Mutating a minibinder against a bacterial HAD-superfamily hydrolase

The starting design is a 64-residue minibinder that lays its first helix across a patch of helix, strand and loop on its target, a bacterial HAD-superfamily hydrolase of subfamily IA, variant 3.

Target sequence: MARAVVLDVDGTLMDTNYLHVEAWARAFDQVGYRVPRARVHRQIGKGSDKLVPEFIPAGDKAAAEEADRLHGELFMQMQRYALPLPGARELVDALSRRGYSVWFVTSAKPEELEEYLRLLETEGRLSGIVNSADVENSKPAPDIFELALERAGVSPEETVAVGDAVWDVQAARAAGVRTVAVLTGGAFSARELEEAGAEEVYEDCAALLEAGFPE

Starting design: SSFSRMEFRYFLTYYKKAIIPLQGKDKELIERYRRFKREYKKYLEENLLKDPNLTDEEDERIFR

Computed backbone of the complex, before any changes:
Amino acid sequence: MARAVVLDVDGTLMDTNYLHVEAWARAFDQVGYRVPRARVHRQIGKGSDKLVPEFIPAGDKAAAEEADRLHGELFMQMQRYALPLPGARELVDALSRRGYSVWFVTSAKPEELEEYLRLLETEGRLSGIVNSADVENSKPAPDIFELALERAGVSPEETVAVGDAVWDVQAARAAGVRTVAVLTGGAFSARELEEAGAEEVYEDCAALLEAGFPE
Amino acid sequence: SSFSRMEFRYFLTYYKKAIIPLQGKDKELIERYRRFKREYKKYLEENLLKDPNLTDEEDERIFR
Repeated sequence: MARAVVLDVDGTLMDTNYLHVEAWARAFDQVGYRVPRARVHRQIGKGSDKLVPEFIPAGDKAAAEEADRLHGELFMQMQRYALPLPGARELVDALSRRGYSVWFVTSAKPEELEEYLRLLETEGRLSGIVNSADVENSKPAPDIFELALERAGVSPEETVAVGDAVWDVQAARAAGVRTVAVLTGGAFSARELEEAGAEEVYEDCAALLEAGFPE
Repeated sequence: SSFSRMEFRYFLTYYKKAIIPLQGKDKELIERYRRFKREYKKYLEENLLKDPNLTDEEDERIFR
């Protein structure tokens, strides 16, 4: 039986994937790499260490570093448009009230996440937060989930993860954690998420909550 | 306050991690950190709590 729930933030709880896509696309263009937004969208969920090499050759380290910096700057200008996704606030509240250990896993910068937590009304409801900055390899590597398990003091069998991207599903599965997916990230079909190993796929967190997740 | 003690400490840690490589060059980010630190100090006072790891000296050197 689950004792801990590990939640991805971007595309799962917060409607921010499309803002990140635009910020990355503009950042890449400014450093000389025009990339389709549709391609960038399918990479959201990775940290910059995995995302940027999909579009900038390894030998162009200056462009990679500048794109990462520009992305952060551009995204901060767009962040005021971010909203909680349907059912996100209610899911966090319900899981906390039911006594689950609720953890966020995120690559969000502190100024980004601060605003998200205020919008999600998390005060006192989270057991912890794990930042990708504390791990060597971002999703789809299992590192962030392994660190979450360690800090939460739970086994993989006691834990269920929720994410919106195949990268979330792959990372959790590699750590031995079962996953449920939502479609709100917009980049992956239910079939793609199921093929990556998601046990179930829901339209959004509201549907997930209505189904009695995680029980 | 709108944040728990765990959340305050998370943000103070990760604001420092974001600021240190910038060597004082992002004034807005530094001001967000300082605002958050003031809120945490107020939270501690209101709840009769202490945090022995909360100091100002290292911050002044790093953020100038």

The binder's first helix touches target residues including P110, L113, L117 and I129, while its second helix meets target E111, E114 and R118. All structures and binding effects here are computed, not measured. Each candidate is made from, and compared with, the best design so far, called the parent sequence.

1. Q: How does F to L at position 3 affect recognition of the target? A: Predicted recognition suffers. In the parent sequence, F3 sits in the opening loop and rests against target E114, L117 and R118. The candidate cannot be placed reliably, but a plausible reading is that leucine covers these long side chains less well than a broad ring.

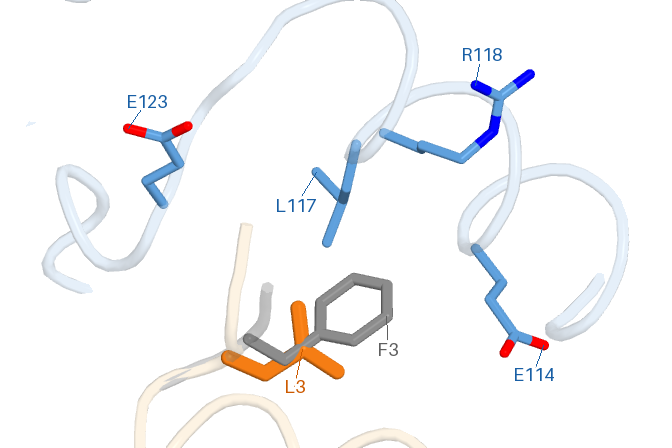
F to L at binder position 3, with the old side chain gray, the new one orange, and target E114, L117, R118 and E123 blue. Throughout, dashed lines are the polar contacts of just the one model drawn; the discussion ignores those that don't recur across predictions.

2. Q: Is binding better after Y to V at position 10 and R to N at position 32? A: No, it is predicted to be worse. Binder Y10, in the first helix, lies against target L113 and I129, and binder R32, in the second, touches target E111. Both replacements are shorter and may fall out of reach, but their placement is uncertain and neither can be blamed alone.

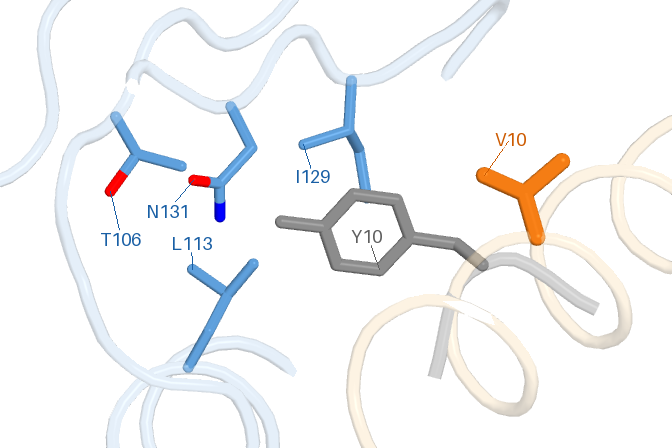
Y to V at position 10, overlaid on the parent pose, with target T106, L113, I129 and N131.

3. Q: Would F to P at position 3 with F to W at position 11 compromise the binder's hold? A: Yes, the hold is expected to weaken. Proline removes the loop's aromatic ring and restricts its backbone. Binder F11, in the first helix, nestles among target P110, L113, E114 and L117, where tryptophan may be too bulky. No dependable structure emerges, and either mutation could be responsible.

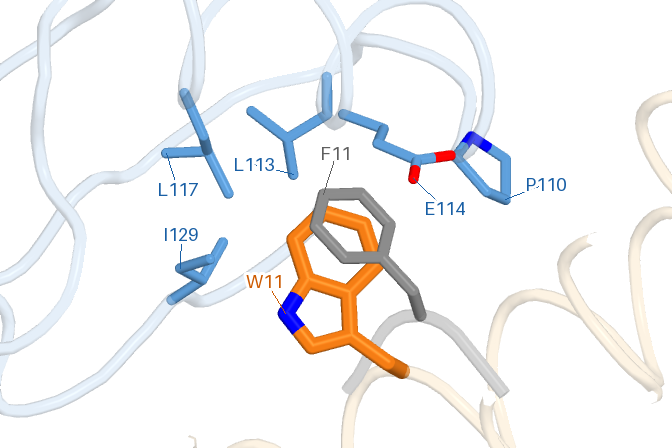
F to W at position 11, with target P110, L113, E114, L117 and I129.

4. Q: Which binds more strongly, the parent sequence or a candidate with F to I at position 11? A: The candidate, by a large predicted margin. Isoleucine gives up target P110 but keeps L113, E114 and L117. Binder Y10 gains hydrogen bonds to target D134 and the backbone of target N131, and binder E7 settles against target T122. A smaller hydrophobic side chain may let the whole helix seat better. This candidate becomes the parent sequence.

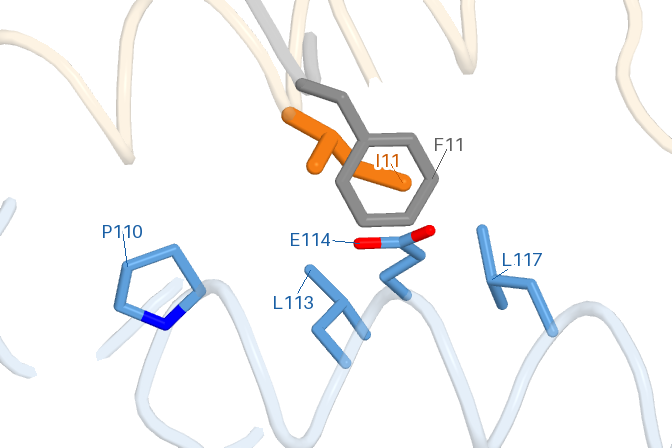
F to I at position 11, with target P110, L113, E114 and L117.

5. Q: What does F to W at position 36 do to recognition? A: Modelled recognition suffers badly. Binder F36, in the second helix, leans on target E114. The larger double ring may not fit there, although the candidate has no trustworthy bound structure to confirm this.

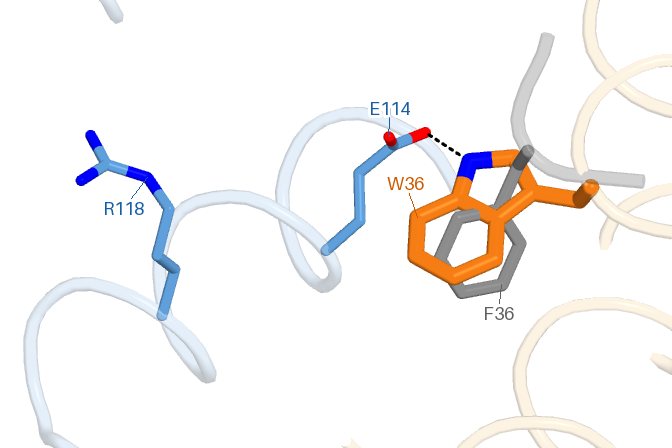
F to W at position 36, with target E114 and R118.

6. Q: Is binding better after S to N at position 1 and E to L at position 7, or not? A: It is predicted to be far worse. Binder S1, at the tip of the opening loop, only grazes target E123. Binder E7, in the first helix, touches target L117 and T122 and hydrogen-bonds to the latter. A leucine side chain cannot make that bond, which may explain the loss, but the mutations come together and their new contacts are unknown.

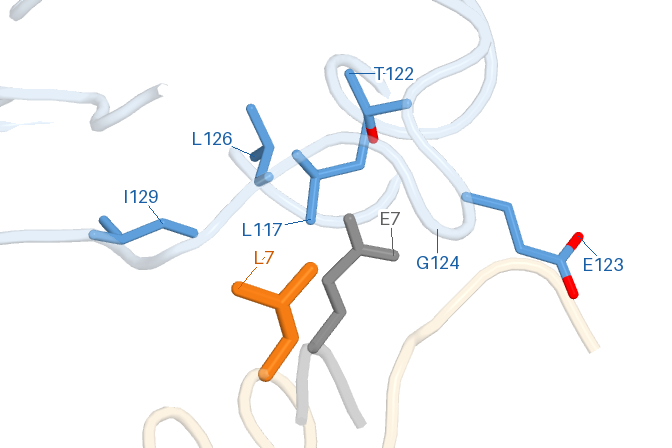
E to L at position 7, with target L117, T122, E123, G124, L126 and I129.

7. Q: Would Y to S at position 14 loosen the binder's hold? A: Yes, the computed hold is far weaker. From the first helix, Y14 spreads over target K109, P110, N131 and A133, and hydrogen-bonds to target N131 and the backbone of target A108. Serine keeps a hydroxyl but probably lacks the reach and surface to do the same work. How this candidate sits is unresolved.

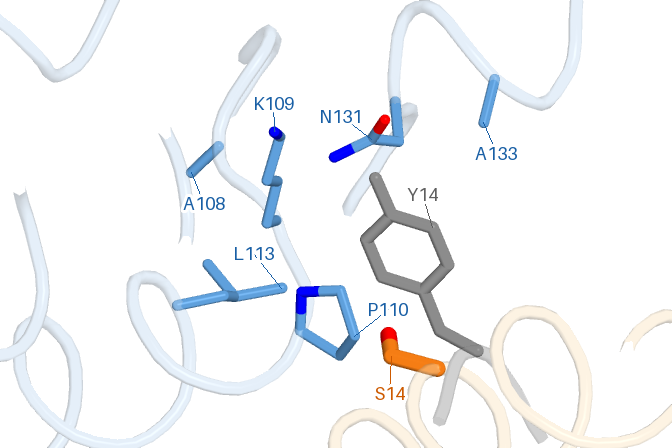
Y to S at position 14, overlaid on the parent pose, with target A108, K109, P110, L113, N131 and A133.

8. Q: Rank S to N at position 2 plus F to R at position 36 against the parent sequence: which binds more strongly? A: The parent sequence is predicted to be far stronger. Binder S2, in the opening loop, merely brushes target R118 and E123. Arginine at position 36 might pair with target E114, but it removes a hydrophobic ring and brings positive charge near target R118. Without a reliable structure or separate tests, the cause stays open.

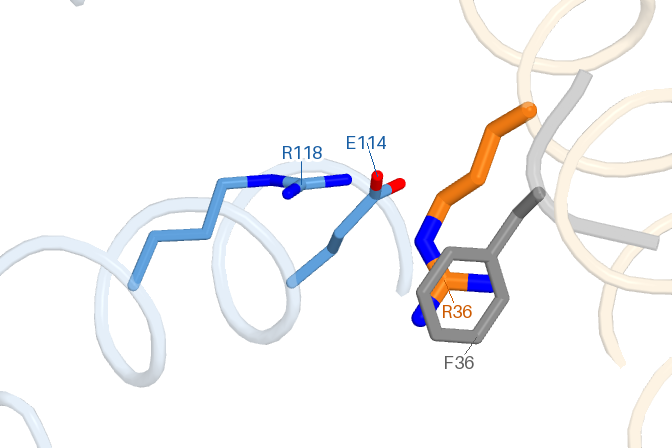
F to R at position 36, overlaid on the parent pose, with target E114 and R118.

9. Q: How does recognition respond to E to N at position 7? A: Predicted recognition falls sharply. Glutamate's contacts with target L117 and T122, including the hydrogen bond, give way to a faint touch on target L126 and I129. Binder M6 also loses target L126 and G128, and binder I11 loses target L113. Polarity alone seems insufficient, and glutamate's length or charge may keep this end of the helix seated.

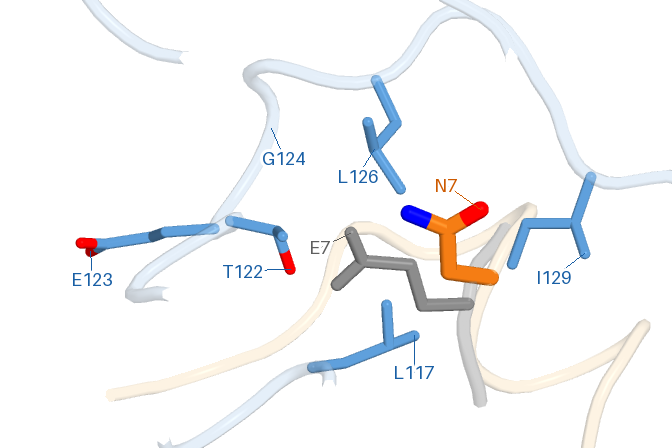
E to N at position 7, with target L117, T122, E123, G124, L126 and I129.

10. Q: Is binding better after F to D at position 3? A: No, computed binding is far worse. A short, charged side chain replaces the ring that covers target E114, L117 and R118. Aspartate could in principle pair with that arginine, but no convincing arrangement appears. Like the leucine candidate, this suggests that the site favors a broad nonpolar surface.

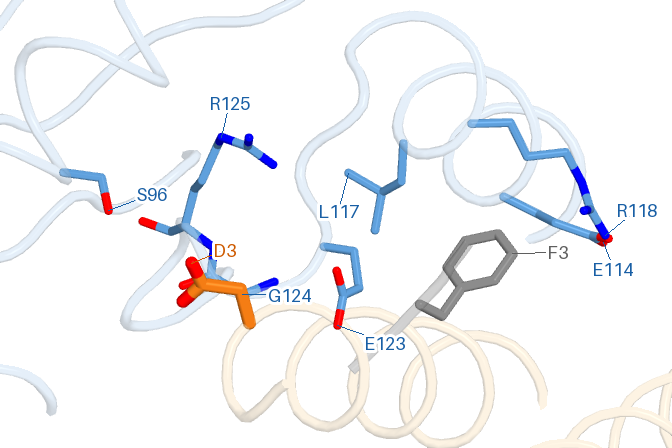
F to D at position 3, overlaid on the parent pose, with target residues including E114, L117, R118 and E123.

11. Q: Would I to L at position 11 compromise the hold on the target? A: Unlikely; the hold is predicted to tighten. Leucine touches target L113, E114 and L117, just as isoleucine does. Binder Y14 now also presses against target A108 and L113, and binder K17 hydrogen-bonds to the backbone of target A133. Leucine branches farther from the backbone and generally suits helices better, which may help its neighbours settle. L11 is carried forward.

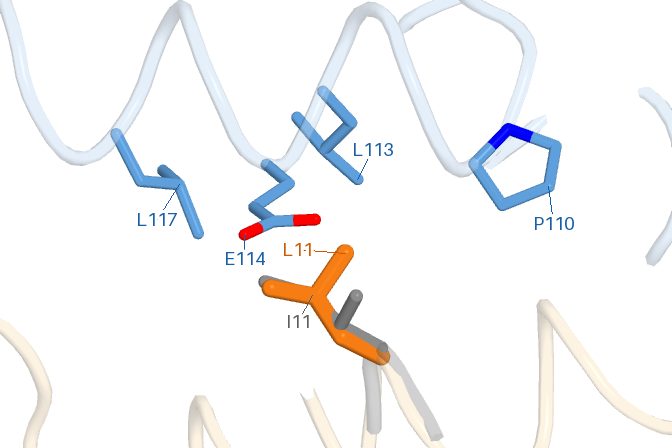
I to L at position 11, with target P110, L113, E114 and L117.

12. Q: Which binds more strongly, a candidate with F to L at position 36 or the parent sequence? A: Neither; their predicted binding is about equal. Leucine keeps the contact with target E114, binder Y15 gains packing against that same residue, and binder R32 forms a salt bridge with target E115. These additions bring no clear benefit, but the ring appears dispensable. The parent sequence keeps F36.

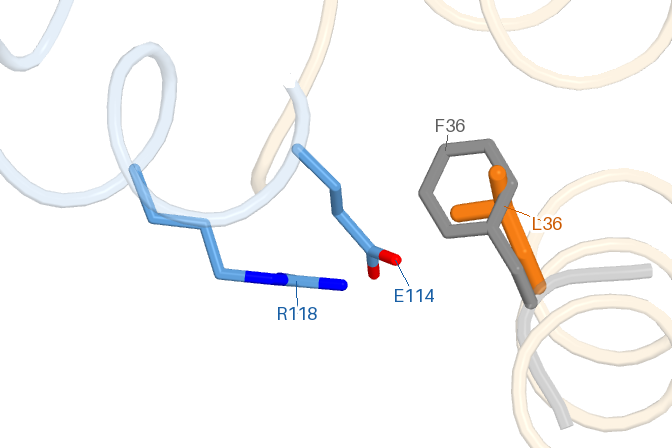
F to L at position 36, with target E114 and R118.

13. Q: What effect do Y to F at position 15 and K to F at position 17 have on recognition? A: Modelled recognition suffers greatly. Both positions lie in the first helix. Binder Y15 rests on target P110 and E111 and hydrogen-bonds to target E114, while binder K17 bonds to the backbone of target A133 and forms a salt bridge with target D134. Phenylalanine can supply none of these polar links. Either loss may matter, and the candidate's placement is uncertain.

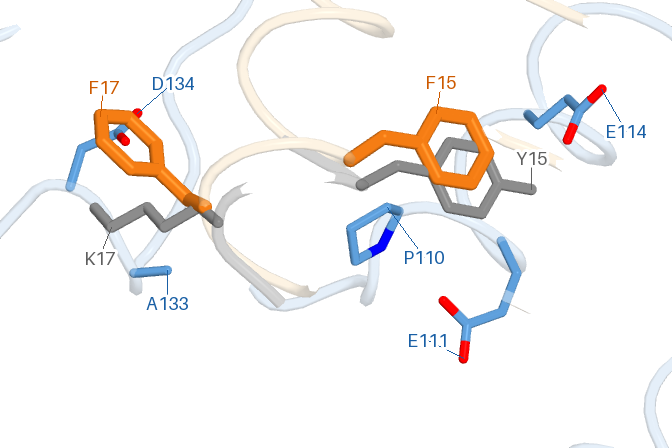
Y to F at position 15 and K to F at position 17, with target P110, E111, E114, A133 and D134.

14. Q: With binder L11 in place, is binding better after Y to S at position 14? A: No, it is again predicted to be far worse. Here Y14 touches target A108, K109, P110, L113, N131 and A133 and retains its backbone hydrogen bond. Serine yields no settled structure and presumably leaves this surface uncovered, whether position 11 holds isoleucine or leucine.

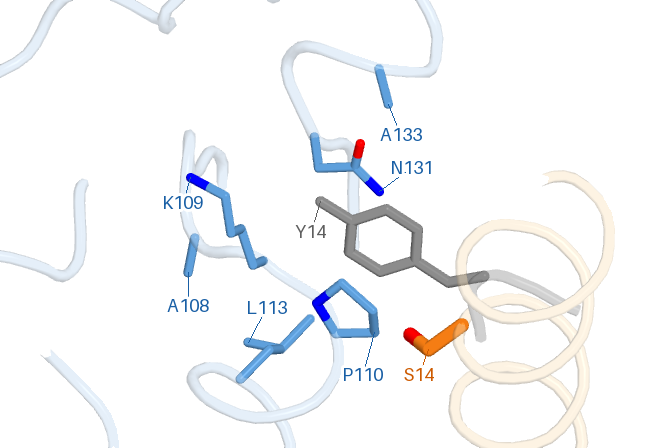
Y to S at position 14, overlaid on the parent pose, with target A108, K109, P110, L113, N131 and A133.

15. Q: Would P to K at position 21 with L to G at position 48 weaken the binder's hold? A: Unlikely; the hold is expected to tighten. Neither P21, in the first helix, nor L48, in a binder loop, touches the target steadily. The new lysine just skims target D68, and the glycine makes no lasting contact. Binder R32 gains packing against target E111, while binder K17 loses its bond to target A133. These contacts do not explain the gain. Removing proline may steady the helix, but neither mutation is tested alone. Both are kept.

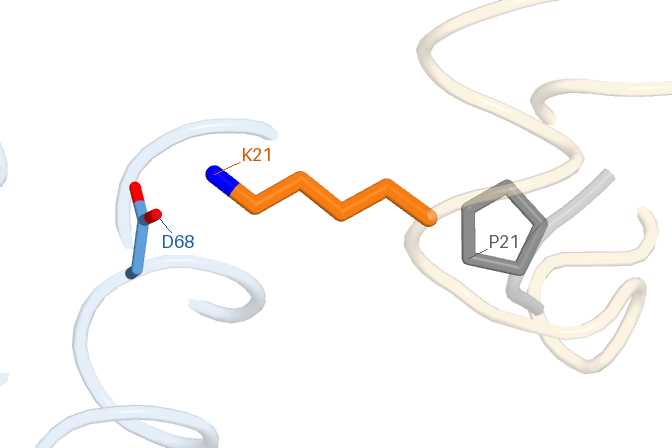
P to K at position 21, with target D68.

The best design overall carries L11, K21 and G48, and is predicted to bind far better than the starting design, with a confidently modelled interface.

Final sequence: SSFSRMEFRYLLTYYKKAIIKLQGKDKELIERYRRFKREYKKYLEENGLKDPNLTDEEDERIFR

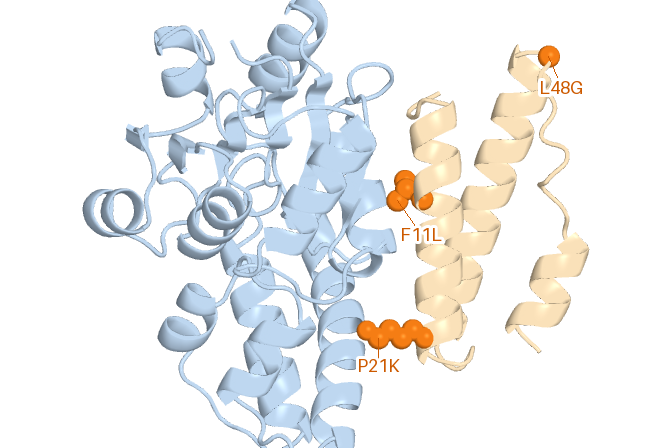
The final complex, with the target pale blue, the binder pale orange, and side chains that differ from the start as orange spheres.

The predictions favor a binder whose first helix carries the interface. Position 11 wants a medium-sized aliphatic side chain against target L113 and L117, with leucine ahead of isoleucine and both well ahead of phenylalanine. Position 14 favors tyrosine across target P110 and N131, position 7 a glutamate reaching target T122, and loop position 3 a phenylalanine over target L117 and R118. Binder Y10, Y15 and K17 supply polar links that look worth keeping, and K21 with G48 is favored, although all these are tested only in pairs. In the second helix, position 36 accepts phenylalanine or leucine. The predictions argue against tryptophan there, against shortening the side chains at positions 3, 7 and 14, and against trading the binder's polar contacts for purely hydrophobic ones.